Q: The target is a VOC family protein from Actinomycetes.

Target sequence: MTSGDLMKAELDGIFAVKLPVKELATSRRWYEKVFDLTTQFEFPDEHGVIRGVAYDCPGLGNSGLALRERPDIAGLSGFDPVLFGVKDKQAVDAWIAHLTALGIEHQLVLATIGWLVIFHDPDGLEIHLYSRERHGKELAGTPGRGRPATGA

Starting minibinder sequence: PDNSEYTLVEITDKLLDEYSDNITEITYKYKPQDGDDPTLTVKLSVVYKDGKELVKKWKFRLRNGKWKNIS

Folding the sequences together gives this model.
């Protein structure tokens, strides 16, 4: 009997982080400056107006970053759909300096495991940068912090 | 309250060292509106194990590539 060749339903990473924005021209200038993006594709509508862009983003490997214009979208202010990784504390410090130099308000938070930098795009969408290096403080289970899952 | 000038890394590390066991967040707010030299407000939030809270703020002005406390 030939063994079954049924392949598992598997992912191959994240193809792109795709973000809605209310006004593409404003948002693409902001994202290009903040994340040092390289434009790969522009997506015009039937009238030739660019309504979407796709980028190579430094540090995302094979994954892209894309913006899609959605002028009437609600609920972007305070929405936090993406958690980017940064390597270590040195990278966190570099991001703090970068955001400060750009005049972008941001927060550094000692999250449960690592350092978390929080800032907002032009529509108020929350962007999180989380260090892969641990800060080494014992914060799990305190108010506002994650705790290990129970049960299994 | 000193005349020292600091980098952002130095400000951050000084606060982390002094309050390390209880610090919950540090907020950086850059304000270019203050004339020729930009200012930076740094807000420290601390929650102690007994639940007491402390919020401290400092204001800095950029001078020659470093931040001088003007609080």
């Amino acid at each position: 009997m030939t063994s079954g060749d049924l392949m598992k339903a598997e992912l191959d990473g994240i193809f792109a982080v795709k973000l809605p924005v209310k006004e593409l021209a404003t948002s693409r200038r902001w994202y290009e400056k903040v994340f040092d993006l390289t434009t790969q594709f522009e997506f015009p509508d039937e009238h030739g107006v660019i309504r979407g862009v796709a980028y190579d983003c430094p540090g995302l490997g094979n994954s892209g970053l894309a913006l899609r214009e959605r002028p009437d979208i609600a609920g972007l202010s305070g929405f936090d759909p993406v958690l980017f990784g940064v390597k270590d504390k040195q990278a966190v410090d570099a991001w703090i300096a970068h955001l400060t130099a750009l005049g972008i308000e941001h927060q550094l938070v000692l999250a449960t495991i690592g350092w978390l930098v929080i800032f907002h795009d032009p529509d108020g969408l929350e962007i999180h940068l989380y260090s892969r290096e641990r800060h080494g403080k014992e914060l799990a289970g305190t108010p506002g912090r994650g705790r290990p899952a129970t049960g299994a | 309250p000193d005349n020292s000038e600091y980098t952002l890394v130095e400000i951050t590390d000084k606060l982390l060292d002094e309050y390390s066991d209880n610090i919950t967040e540090i907020t950086y707010k850059y304000k270019p509106q203050d004339g020729d030299d930009p200012t930076l407000t740094v807000k420290l939030s601390v929650v102690y194990k007994d639940g007491k809270e402390l919020v401290k703020k400092w204001k800095f002005r950029l001078r020659n590539g470093k931040w001088k406390n003007i609080s």

A: All structures and binding effects here are computed predictions, so experiments might show something different.

Q: What does W67Q do to the binder?

A: Predicted affinity is much lower, so the starting design stays. W67, in the binder's fourth strand, only grazes target T100, yet with glutamine the binder cannot be placed reliably. So faint a contact does not explain the loss; the aromatic ring may support the binder's own fold.

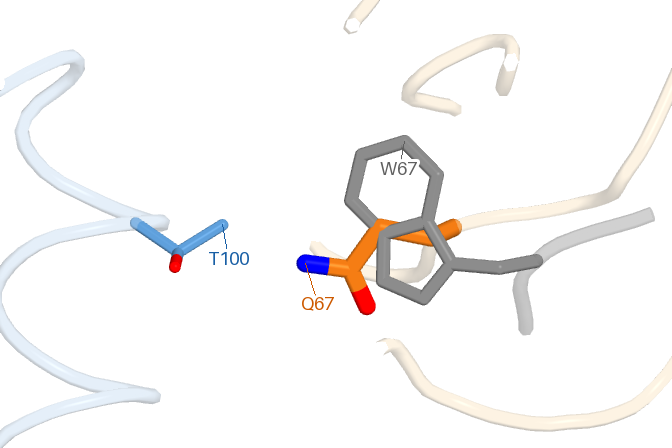
W67Q beside target T100, with the old side chain gray, the new one orange and target residues blue. Throughout, dashed lines are the polar contacts of just the one model drawn; the discussion ignores those that don't recur across predictions.

Q: What about Y30I?

A: Predicted affinity is much higher, making this the best design so far. Like tyrosine, isoleucine in this first-strand position rests against target T100 and G103, while binder T27 gains contact with target E105. A beta-branched residue may suit the strand, but the contacts change too little to explain the gain.

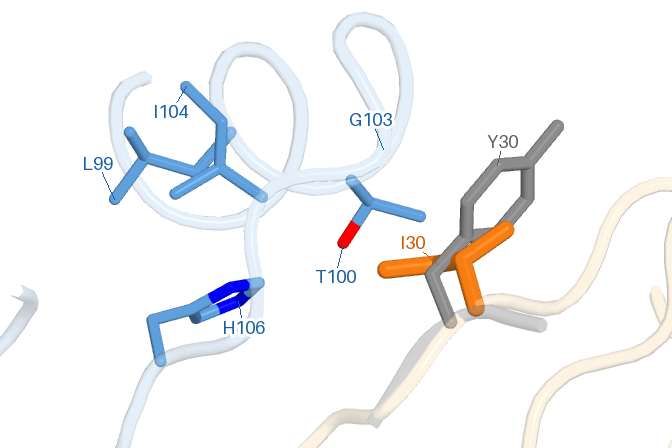
Y30I among target T100, G103 and H106.

Q: With I30 in place, how does D13W with T24M fare?

A: This mutant has much lower predicted affinity. In the binder's first helix, W13 gives up aspartate's salt bridge to target K89, though it also removes a like charge near target D93. In the first strand, M24 loses the backbone hydrogen bond to target L110 and just brushes target R145. Either loss could matter.

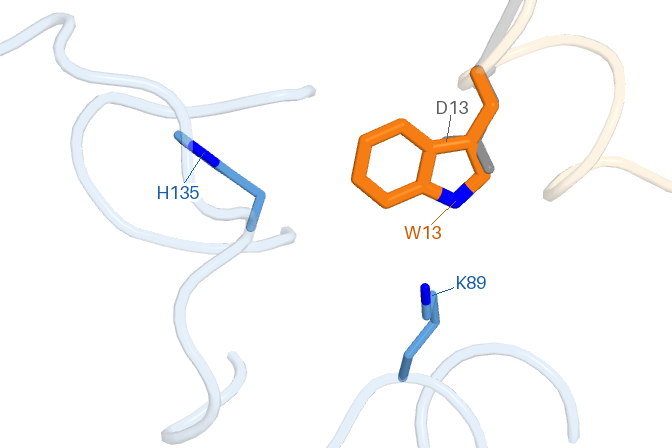
D13W near target K89 and H135, with the old binder laid onto the new pose.

Q: And T24D with T27I?

A: Predicted affinity is far lower than for the best design so far. Binder D24 trades the backbone bond to target L110 for contact with T142, and I27 meets target Q107 and V109 instead of E105 and Q107. The binder shifts, pairing its I26 and Y28 with target L110 and L108. Neither substitution can be blamed alone.

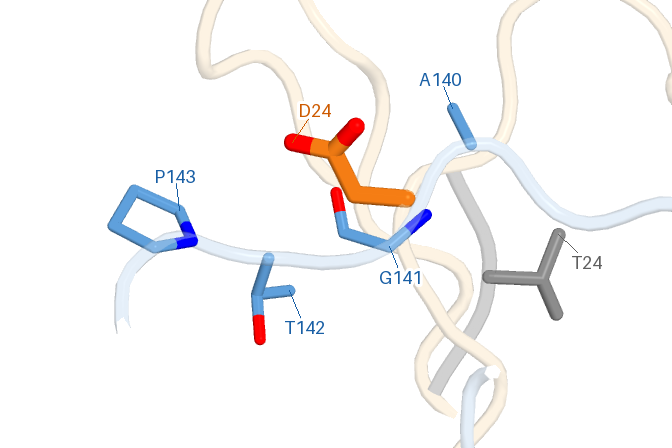
T24D near target T142 and P143, with the old binder overlaid on the new pose.

Q: What happens with L8Q and T12K?

A: Predicted affinity is lower. On the binder's helix, L8 lies against target I96, A97 and T100; glutamine instead hydrogen-bonds to T100, H106 and the I96 backbone. Binder K12 reaches further than threonine, touching target I96 and L108 and forming a salt bridge with D93, but it approaches the target's positive K89. The new bonds may not repay the cost of burying polar groups.

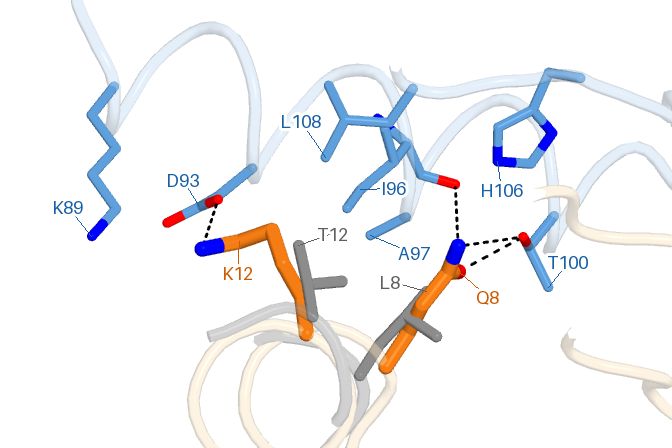
L8Q and T12K with target K89, D93, I96, T100 and H106.

Q: How about L8K with I26A?

A: The pair gives much lower predicted affinity. Binder K8 has no lasting hold on the target helix, and as the pose shifts, A26 pairs with and touches target L110 rather than L108. A charge probably suits leucine's largely nonpolar patch poorly, though the smaller side chain at 26 may contribute.

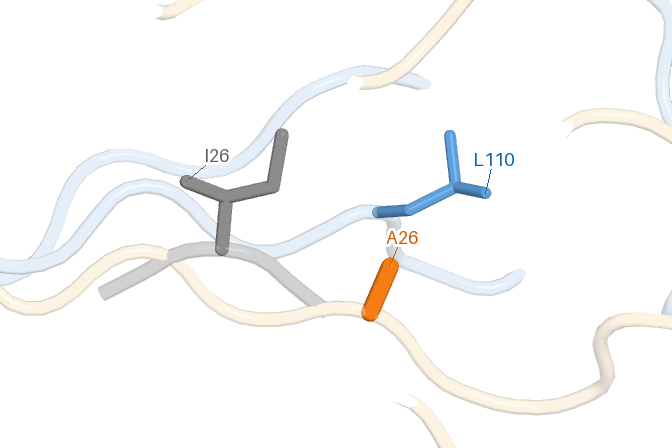
I26A beside target L110, with the old binder superimposed on the new pose.

Q: What does V9L do?

A: Predicted affinity is much lower. V9 on the binder's helix sits against target D93, whereas the leucine mutant has no dependable bound arrangement. There may be too little room for a longer side chain.

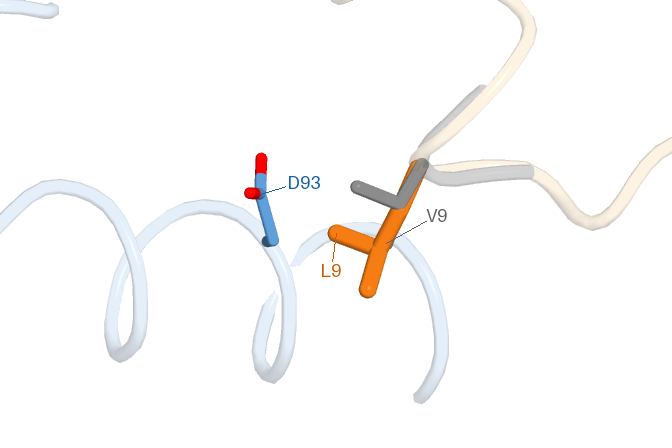
V9L beside target D93.

Q: And N22G together with I26E?

A: Predicted affinity comes out lower. Binder loop position 22 makes no lasting target contact with either residue. E26 loses isoleucine's packing on target L108, and its backbone bond moves to L110. A charge may be unwelcome between these leucines, or glycine may loosen the loop.

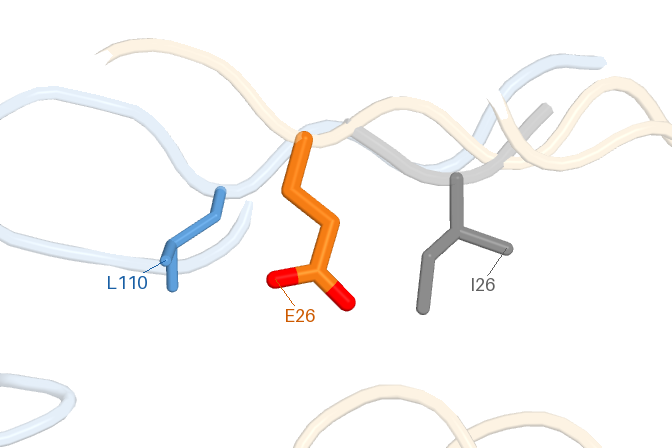
I26E beside target L110, with the old binder laid onto the new pose.

Q: What comes of L16I?

A: Much lower predicted affinity. L16, on the binder's helix, nestles against target L108, while isoleucine only skims target L108, W115 and K137. The two are equal in size, so shape probably matters: branching nearer the backbone changes reach and suits a helix less well.

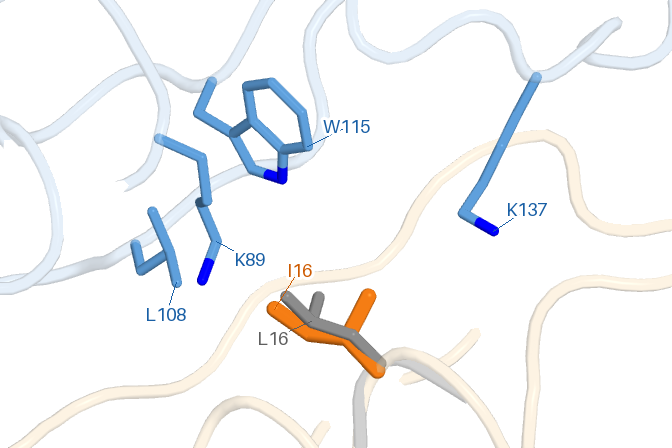
L16I among target L108, W115 and K137.

Q: How does I23K with I26M compare?

A: Its predicted affinity is far lower. Binder M26 keeps both the backbone bond and the packing with target L108. In the binder's loop, I23 hardly reaches target R145, but lysine presses against it, bringing positive charges together. Repulsion is a plausible cause, although methionine's effect is not separated from it.

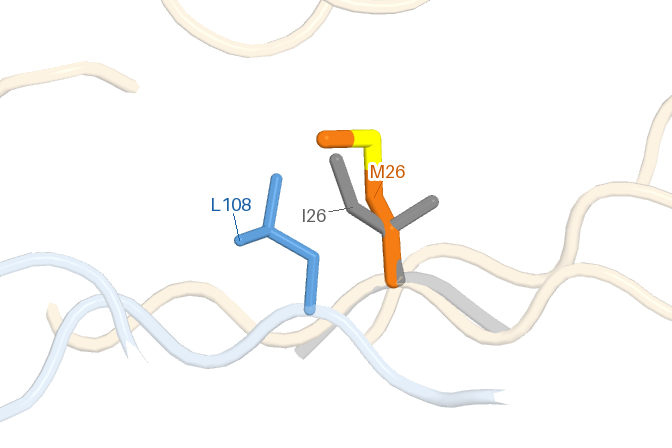
I26M beside target L108.

Q: What about I26L with W67Y?

A: Predicted affinity is higher, and both join Y30I in the best design so far. Binder Y67 remains aromatic and still grazes target T100. The strand pairing slides: binder L26 bonds to the backbone of target L110 instead of L108, and Y28 to L108 instead of H106. Binder S20 and the T24 backbone gain hydrogen bonds to target K137 and R145, respectively. These may help, since similar slides also occur in mutants that fare worse.

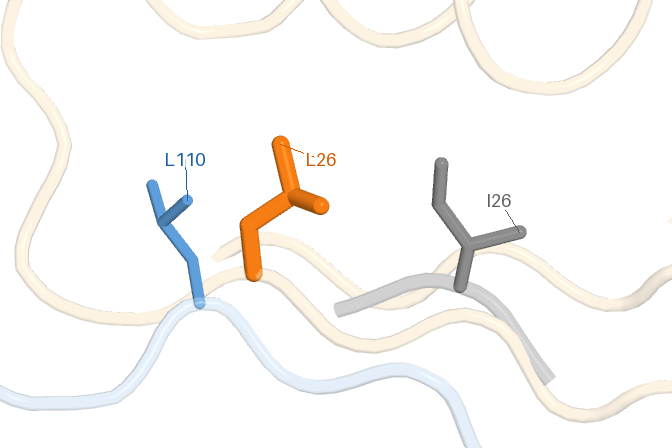
I26L beside target L110, with the old binder overlaid on the new pose.

Q: From there, what do Y28I and D34L do?

A: Predicted affinity is higher again, so this becomes the best design so far. Binder I28 keeps tyrosine's backbone bond and packing with target L108. In a binder loop, L34 settles against target G103, which aspartate scarcely reaches. Binder D21 also gains a salt bridge to target K137, and I23 meets target L139. Closer contact at both ends of the strand may explain the gain, which belongs to the pair.

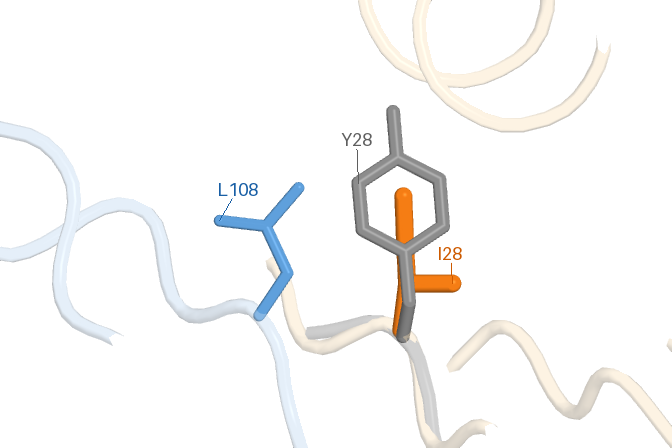
Y28I beside target L108.

Q: What is the effect of L8V with P32A?

A: Predicted affinity is about the same, and neither is kept. Binder V8 covers target I96, A97 and T100 as leucine does. At the end of the binder's first strand, A32 retains proline's contact with target T100 but loses G103 and I104. Smaller nonpolar residues seem tolerated here.

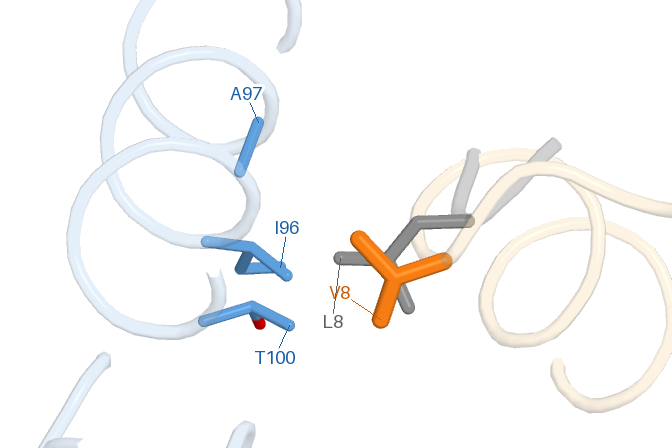
L8V against target I96, A97 and T100.

Q: And I23V with T27I?

A: There is little change in predicted affinity, so the best design so far stands. Binder V23 draws back from target L139, while I27 touches target Q107 and V109 just as threonine does. Binder L26 gains packing on target L110, perhaps offsetting the lost salt bridge between binder K29 and target E105.

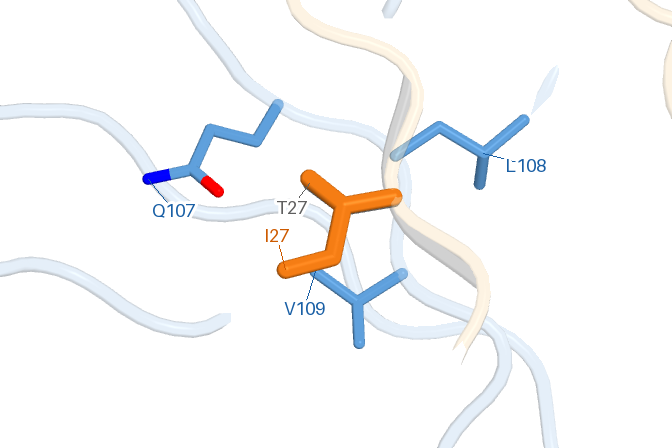
T27I with target Q107, L108 and V109.

Q: How do I30H and P32H fare?

A: Predicted affinity is much lower. Binder H30 keeps isoleucine's backbone bond and packing with target H106 and adds a hydrogen bond to it. Binder H32 bonds to the backbone of target T100 but loses G103 and I104. Polar rings may be costly to bury here, or the bulk at 32 may fit poorly.

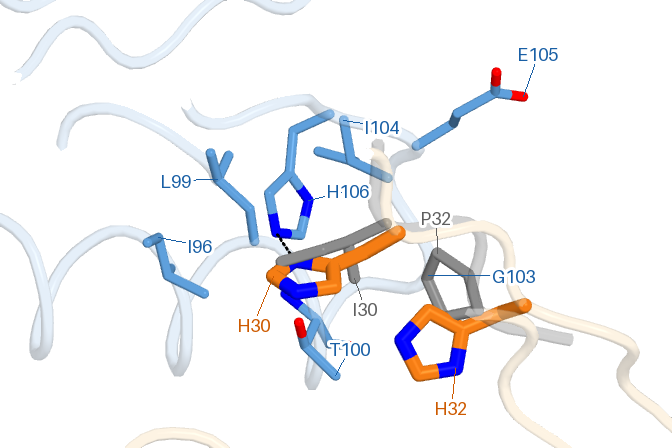
I30H and P32H among target T100, G103, I104 and H106.

Q: What about T27I with I30Y?

A: Predicted affinity is essentially unchanged, and the pair is not carried forward. Binder I27 still meets target Q107 and V109. Binder Y30 holds target H106 and adds I96, while binder K31 loses target E105. Isoleucine's earlier advantage over tyrosine may depend on the pose, as position 30 now has different partners.

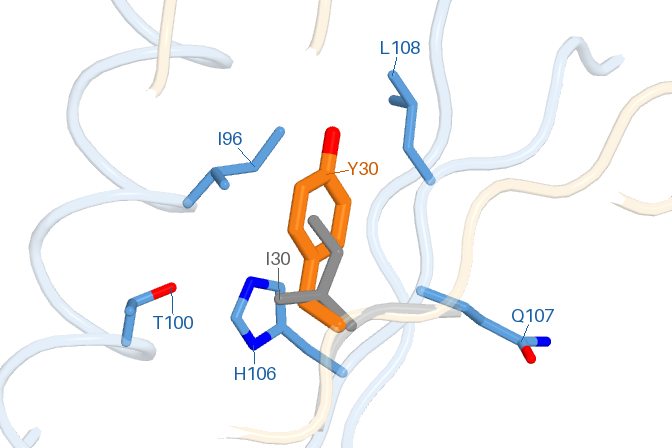
I30Y with target I96, T100 and H106.

Q: And V9A with I30Y?

A: Predicted affinity stays about level, leaving the best design so far in place. Binder A9 still touches target D93, consistent with a site suited to small residues. Binder Y30 again adds target I96, and L40 gains target T100, but binder T27 and K29 lose target V109 and E105, respectively. These changes may balance.

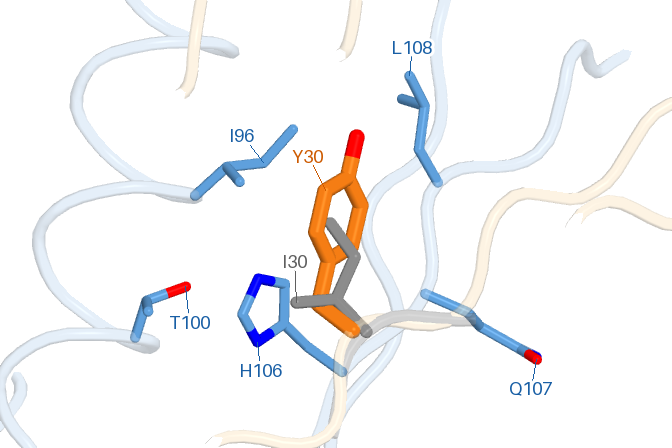
I30Y near target I96, H106 and L108.

Q: Which design is best overall?

A: The one carrying I26L, Y28I, Y30I, D34L and W67Y, whose predicted affinity is much higher than the starting design's.

Its sequence: PDNSEYTLVEITDKLLDEYSDNITELTIKIKPQLGDDPTLTVKLSVVYKDGKELVKKWKFRLRNGKYKNIS

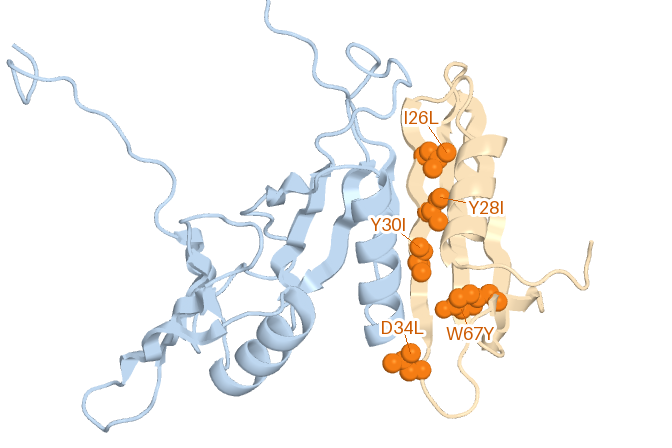
The whole final complex, with the target pale blue, the binder pale orange and side chains that differ from the start as orange spheres.

Q: What does this target want from a binder?

A: The predictions favor a strand paired backbone to backbone with the target's own, binder L26, I28 and I30 facing target L110, L108 and H106. Branched nonpolar side chains suit this strand, with tyrosine also tolerated at 30 in the final pose. On the binder's helix, they favor leucine or valine at 8 against target I96, A97 and T100, a small residue at 9, aspartate at 13 for target K89, and leucine at 16. Around the edges, polar S20 and acidic D21 of the binder engage target K137, nonpolar P32 and L34 cover the target loop at G103, and binder position 67 stays aromatic.

They disfavor V9L, L16I and W67Q, each seen alone. Evidence from paired substitutions also argues, less firmly, against polar or charged residues at binder positions 8 and 26, lysine at 23 near target R145, and histidines at 30 and 32 together. Extra hydrogen bonds do not by themselves mean higher predicted affinity.